The target is a bacterial GIY-YIG nuclease family protein.

Target sequence: MPLPYCVYVLNSLKDHKHYIGFTMNLENRIVDHNEGKTTSTAPRRPLELIYCEFHKSKEDAMRRERYFKTTAGKKVLKLMLREALIKYKD

Starting minibinder sequence: GIEKKLKKLEKQLKKVKKSDEKSMNYIYSFLKDFFNESEKVGDLKKAKKLKKIAKKFEKLMKKIFGDDISAVFDFDPDTLNLSWEFMFN

Predicted structure:
Amino acid sequence: MPLPYCVYVLNSLKDHKHYIGFTMNLENRIVDHNEGKTTSTAPRRPLELIYCEFHKSKEDAMRRERYFKTTAGKKVLKLMLREALIKYKD
Amino acid sequence: GIEKKLKKLEKQLKKVKKSDEKSMNYIYSFLKDFFNESEKVGDLKKAKKLKKIAKKFEKLMKKIFGDDISAVFDFDPDTLNLSWEFMFN
């Protein structure tokens, strides 16, 4: 895997809340969430992937994932994903 | 080892009453240490031990933060893949 470290954002189609996470296997991670194998997200299914980015360095990925959880990072995500998020506010 | 660091994390989080920057520093320091340990794993037995510790960490997050944070921490001992999510309410 040339860029093995993924930072991603899921949107719950049930409650429209966002999950920000880290994974080394995005496809399997999304399947696990939607099959209800993740206890904390099972009641919030279905979940939709709305953003991801891949990093070569685990340290860069971890810093980025943590950044998106800050007030500043959340504002950046809202602006960056503004067209995708309009669908869920209607 | 990593299990001793998890016990240290529990003590640190109990002193900081709520989710805040100090709590996040402690949590991410543990995540970094776990990640580093998972890269050194050379056999399935050790990988399964790390899976158990990852489960303990997930339970600790639920114990300390309850409904204020949704926290998931998964380690796959067969692939050595690591994943997590933290959602703040």
């Amino acid at each position: 895997m040339p860029l093995p470290y993924c930072v991603y954002v899921l949107n719950s189609l049930k409650d429209h809340k966002h999950y920000i996470g880290f994974t080394m296997n995005l496809e399997n991670r999304i399947v696990d969430h939607n099959e209800g194998k993740t206890t904390s997200t099972a009641p919030r299914r279905p979940l939709e992937l709305i953003y991801c980015e891949f990093h070569k360095s685990k340290e860069d990925a971890m810093r980025r994932e943590r950044y998106f959880k800050t007030t500043a990072g959340k504002k950046v995500l809202k602006l960056m994903l503004r067209e995708a998020l309009i669908k869920y506010k209607d | 080892g990593i299990e001793k660091k998890l016990k240290k994390l529990e003590k640190q989080l109990k002193k900081v009453k709520k989710s805040d920057e100090k709590s996040m520093n402690y949590i991410y320091s543990f995540l970094k240490d776990f990640f580093n340990e998972s890269e050194k794993v050379g056999d399935l037995k050790k990988a399964k031990k790390l899976k158990k510790i990852a489960k303990k960490f997930e339970k600790l997050m639920k114990k300390i933060f309850g409904d204020d944070i949704s926290a998931v921490f998964d380690f796959d001992p067969d692939t050595l893949n690591l994943s997590w999510e933290f959602m703040f309410n």

Every structure and every effect on binding described here is computed, not measured.

## Design 1: E85Y

Does E85Y enhance predicted affinity over the starting design? No, it diminishes it. On the binder's second strand, E85 hydrogen-bonds to target Y8 and H33 and forms a salt bridge with R29. Tyrosine is bulkier and uncharged, which probably suits this polar site poorly, though the variant cannot be placed reliably on the target.

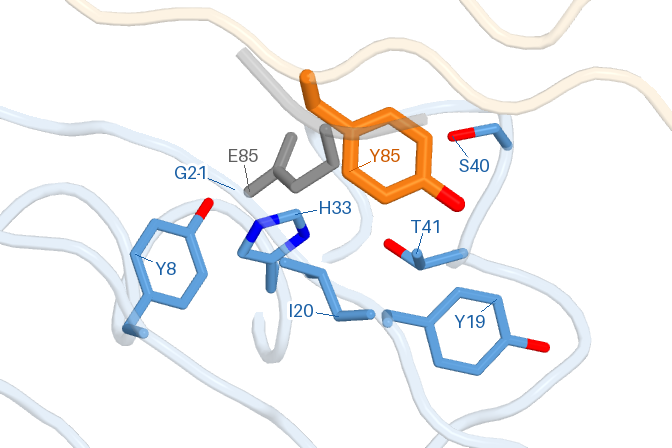
E85Y near target Y8 and H33, with the old side chain gray, the new one orange and target residues blue. Throughout, dashed lines are the polar contacts of just the one model drawn; the discussion ignores those that don't recur across predictions.

## Design 2: E21S

Does E21S reduce predicted binding? Yes, sharply. E21, on the binder's second helix, only grazes target R66, and the variant's placement is uncertain. Losing a negative charge near arginine may matter, but so faint a contact does not explain so large a loss.

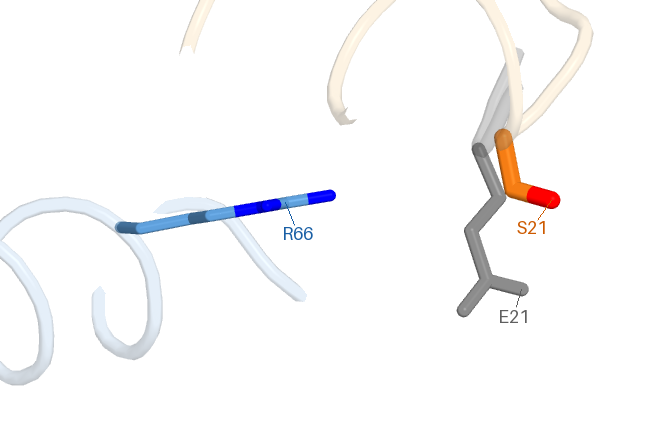
E21S, laid onto the earlier design's pose, beside target R66.

## Design 3: N25D/S70E

Does N25D/S70E lose or gain affinity in the model? It gains, and both substitutions carry forward. On the binder's second helix, D25 turns a hydrogen bond with target R66 into a salt bridge. On the first strand, where serine hardly reaches the target, E70 rests against target S40 and pairs with R44. Each brings an acid to an arginine, so either or both could be responsible.

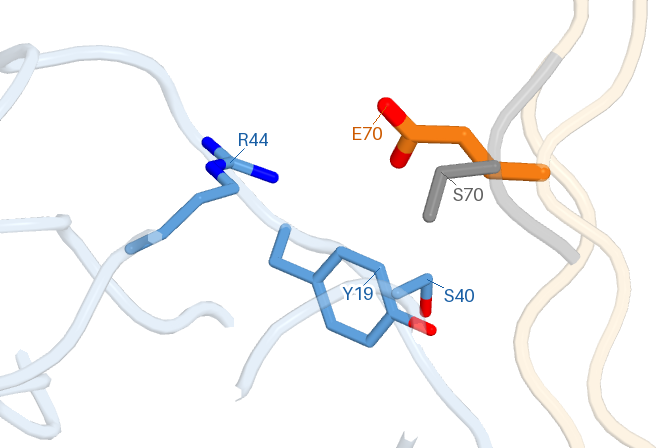
S70E with target Y19, S40 and R44.

## Design 4: D25R

What is your call on D25R: keep, cut or indifferent? Cut, because predicted binding is far worse than for the best design so far. Binder D25 forms a salt bridge with target R66, whereas arginine would bring two positive charges together. Repulsion is a likely cause, although the variant yields no dependable bound structure.

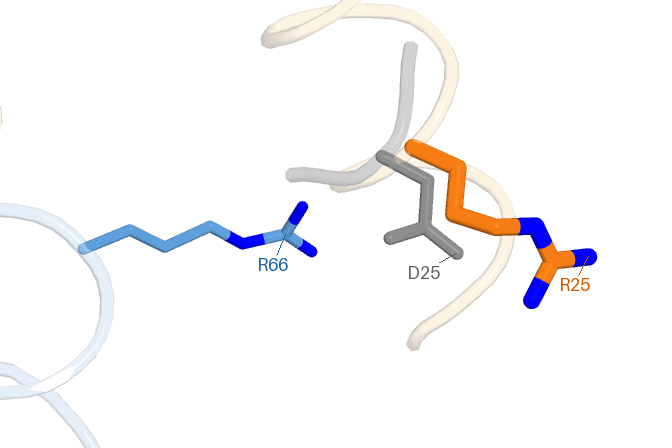
D25R, superimposed on the earlier design's pose, beside target R66.

## Design 5: W84V

Would W84V make a stronger or weaker binder? A much weaker one, by prediction. W84, on the binder's second strand, pairs its backbone with target F22, lies against F22 and M62, and hydrogen-bonds to E65. The variant's position is unresolved, but valine is probably too small to cover this surface, and its side chain cannot donate a hydrogen bond.

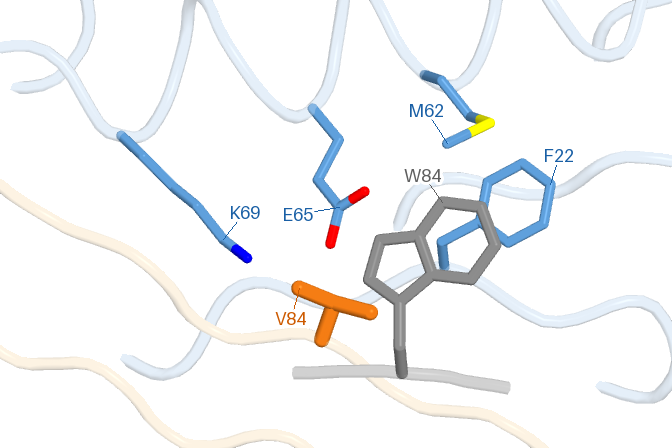
W84V with target F22, M62 and E65.

## Design 6: K32M

What verdict would you give K32M? Favorable: predicted binding goes up, and M32 is kept. K32, on the binder's second helix, only brushes target M62, while methionine settles against K58, E59 and M62. A flexible nonpolar side chain plausibly suits both the target methionine and the carbon stems of its charged neighbors.

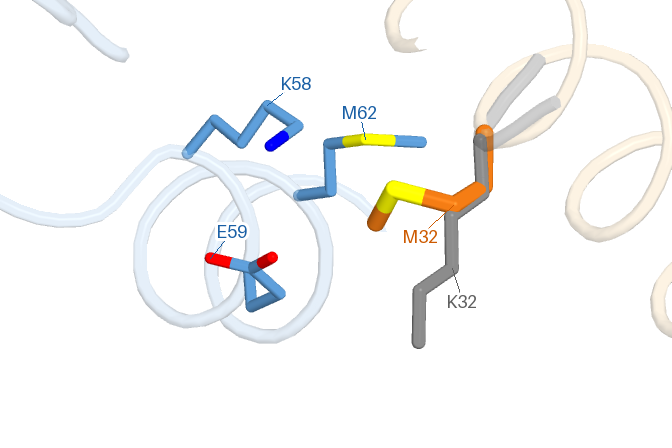
K32M with target K58, E59 and M62.

## Design 7: V72D

Does V72D show enhanced affinity over the best design so far? Yes, the model says it does, and D72 carries forward. V72, on the binder's first strand, leans on target T38. Aspartate keeps that contact and adds hydrogen bonds to the backbone of T39 and S40 and to the S40 side chain, suggesting that this target loop favors a polar partner. Binder M87 also gains contact with target I20.

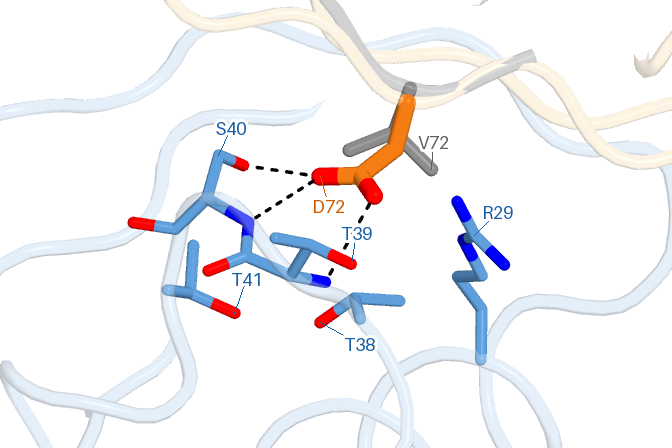
V72D with target T38, T39 and S40.

## Design 8: Y28S

Is Y28S expected to reduce binding? Yes, it is. From the binder's second helix, Y28 hydrogen-bonds to target E65 and K69 and lies along E65 and R66. Serine keeps only the R66 contact, presumably because it is too short to reach further. Binder E21 and M24 pick up contacts with target R66, but these apparently do not compensate.

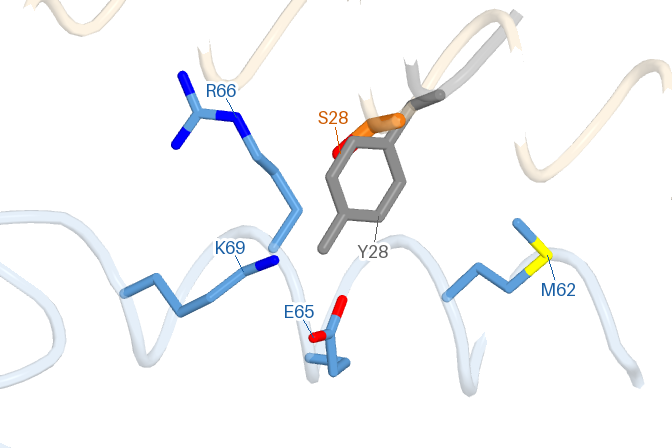
Y28S with target E65, R66 and K69.

## Design 9: D72N

Can you tell whether D72N loses or gains affinity? It loses predicted affinity. Asparagine makes the same contacts as aspartate with target T38, T39 and S40, so these do not explain the drop. The negative charge may itself matter, with target R29 nearby. Binder M87 also loses its contact with target I20.

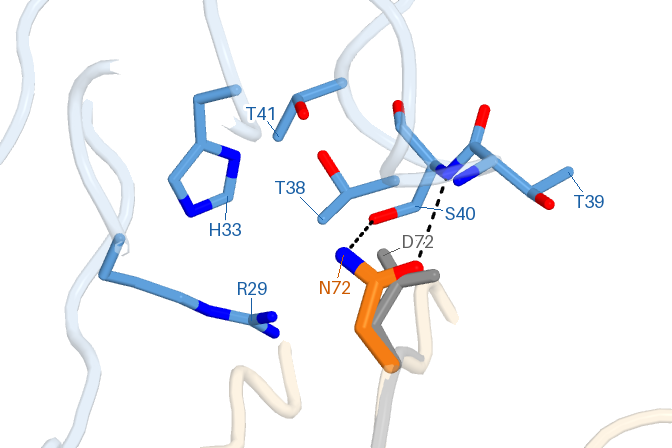
D72N with target R29, T38, T39 and S40.

## Design 10: S83Y

Would you keep S83Y, cut it or be indifferent? Cut it, as computed binding worsens greatly. S83, on the binder's second strand, sits against target T23 and R29 and hydrogen-bonds to T23. Tyrosine still touches both but loses the bond, and more distant contacts go too, including the salt bridge from binder E21 to target R66. The large ring may be shifting the whole binder.

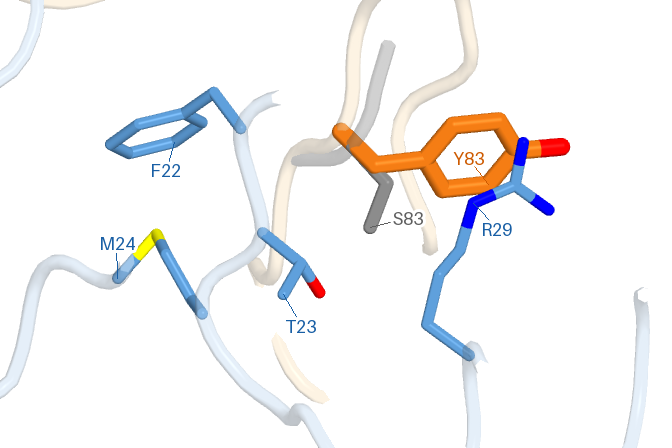
S83Y with target T23 and R29.

## Design 11: D74Y

With D74Y, would you call the binder stronger or weaker? Weaker, in the model. D74, on the binder's first strand, lies against target R29 and forms a salt bridge with it. Tyrosine scarcely meets that arginine, which suggests that an aromatic ring is a poor replacement for the charge pair here.

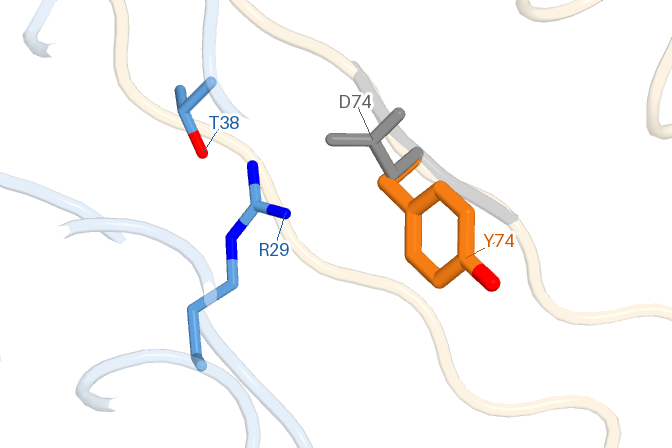
D74Y with target R29 and T38.

## Design 12: W84T

How would you judge W84T? Strongly unfavorable, with predicted binding far down. Threonine preserves the backbone pairing and contact with target F22 but gives up tryptophan's contacts with M62 and E65, including the hydrogen bond. Together with W84V, this implies that strand pairing is not enough and that the large side chain's reach matters.

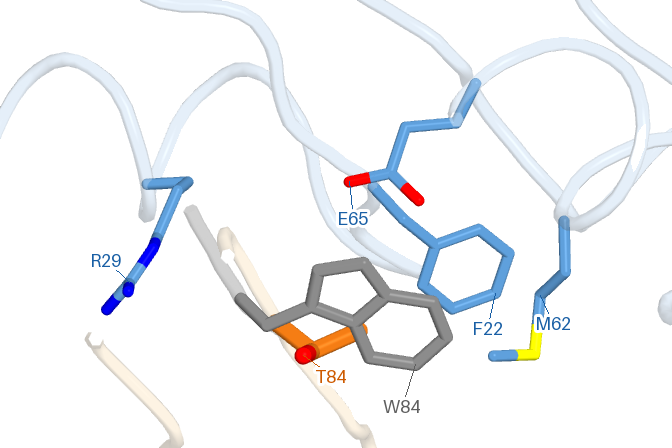
W84T with target F22, M62 and E65.

## Design 13: L31S

Does L31S enhance modelled affinity? No, it diminishes it. At this position on the binder's second helix, leucine and serine both merely skim target M62. The losses lie elsewhere: binder E21, F35 and E70 lose interactions with target R66, M62 and Y19, respectively. Leucine may support the binder's own fold and so position other side chains.

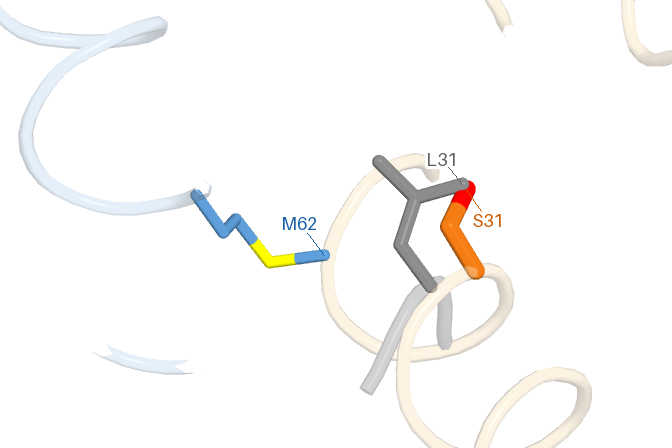
L31S beside target M62.

## Design 14: D72F

Does D72F reduce binding to the target? Yes, according to the prediction. Phenylalanine cannot make aspartate's hydrogen bonds to target T39 and S40, and it rests on R29 instead. Binder D74 loses its salt bridge with that arginine, and binder E85 loses packing against target H33. The ring seems both to abandon the loop and to disturb its neighbors.

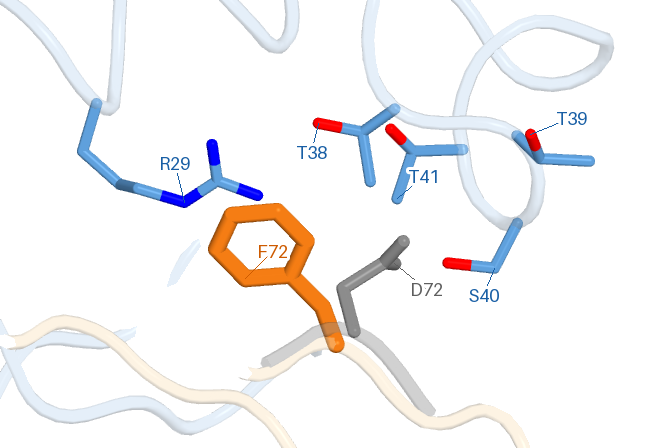
D72F with target R29, T38, T39 and S40.

## Design 15: F35M/L80G

Does F35M/L80G lose or gain affinity relative to the best design so far? It is predicted to lose. F35, on the binder's second helix, contacts target Y5, F22, M24, K58 and M62, and methionine lets go of Y5 and M24. Binder position 80 hardly meets target M24 before or after, though glycine could loosen the second strand. The two effects cannot be separated.

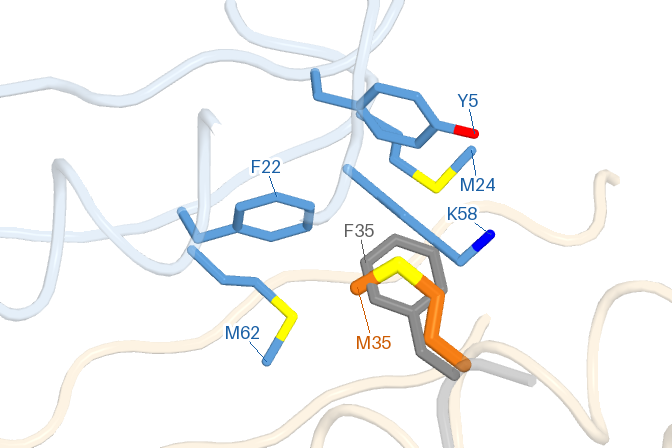
F35M with target Y5, F22, M24, K58 and M62.

## Design 16: F35Y/N89G

Is F35Y/N89G one to keep, one to cut or a matter of indifference? Cut it, since predicted binding falls steeply. Binder Y35 gains a hydrogen bond to target Y5 but loses contact with F22 and M62. At the binder's end, G89 gives up a faint contact with target K17. The added hydroxyl may draw the ring off its nonpolar seat, but neither substitution is tested alone.

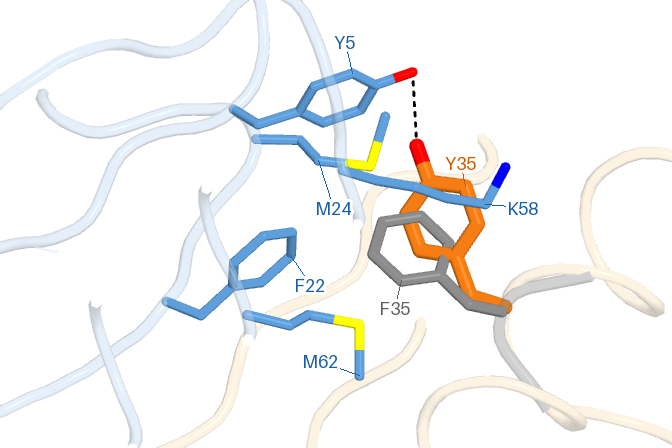
F35Y with target Y5, F22, M24, K58 and M62.

## Design 17: S83K

If S83K is made, is the binder stronger or weaker? Much weaker, as computed. Binder S83 fits against target T23 and R29, where lysine would add length and a positive charge beside the arginine. No trustworthy bound structure emerges, but crowding would account for both this result and that of S83Y.

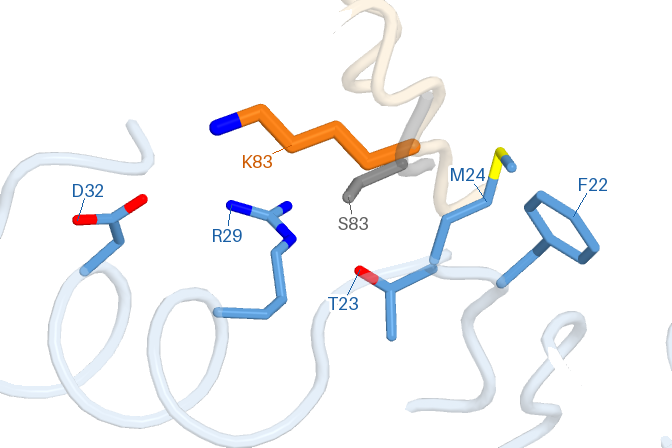
S83K with target T23, R29 and D32.

## Design 18: D72N/F86I

What is your verdict on D72N/F86I? Neutral: predicted binding is about level, and neither substitution is carried forward. Binder N72 retains the contacts with target T38, T39 and S40, while I86, on the second strand, retains a backbone hydrogen bond to target K69. Because D72N alone fares worse, F86I may offset its cost. Any help looks indirect, perhaps through new packing of binder E70 on target Y19 and binder M87 on target K69.

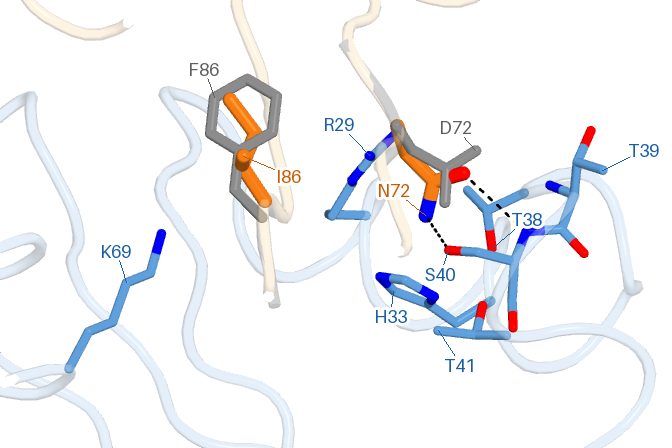
D72N/F86I with target T38, T39, S40 and K69.

## Design 19: F35R

Does F35R show enhanced affinity over the best design so far? No, its predicted affinity is greatly diminished. Binder F35 occupies a largely nonpolar patch around target Y5, F22, M24 and M62. Burying a positive charge there, next to target K58, is probably costly, although the variant's binding geometry remains uncertain.

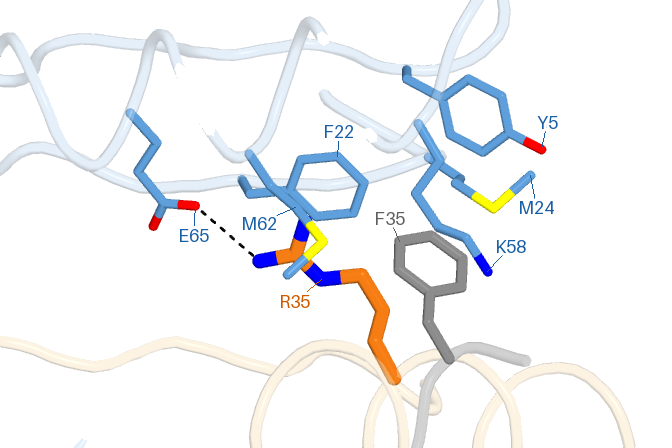
F35R with target Y5, F22, M24, K58 and M62.

## What the target wants from a binder

The best design overall is design 7, which carries N25D/K32M/S70E/V72D and is predicted to bind far better than the start, with a confidently modelled interface.

Final sequence: GIEKKLKKLEKQLKKVKKSDEKSMDYIYSFLMDFFNESEKVGDLKKAKKLKKIAKKFEKLMKKIFGDDIEADFDFDPDTLNLSWEFMFN

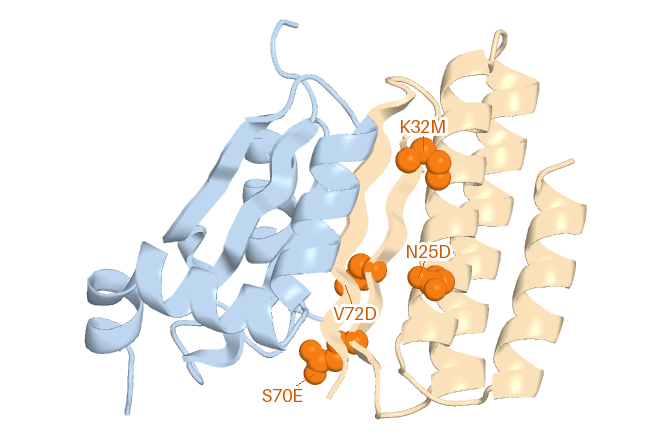
The final complex, with the target pale blue, the binder pale orange and side chains that differ from the start as orange spheres.

The predictions favor a binder strand that pairs with the target backbone at F22 and M24, alongside a helix that covers the surface around target M62. Binder W84 and F35 supply large aromatic side chains to this center, and M32 adds flexible nonpolar contact. Y28 offers the reach to hydrogen-bond with target E65 and K69, while L31 appears to help indirectly.

Around the center, the predictions favor acids: binder E21 and D25 for target R66, E70 for target K17 and R44, and D74 and E85 for target R29. At binder position 72, facing the target loop from T38 to S40, aspartate outperforms valine, asparagine and phenylalanine. At position 83, the small serine does best of those tried.

They argue against removing these acids, shrinking binder positions 28, 31 or 84, crowding position 83, or putting a positive charge at 25, 35 or 83.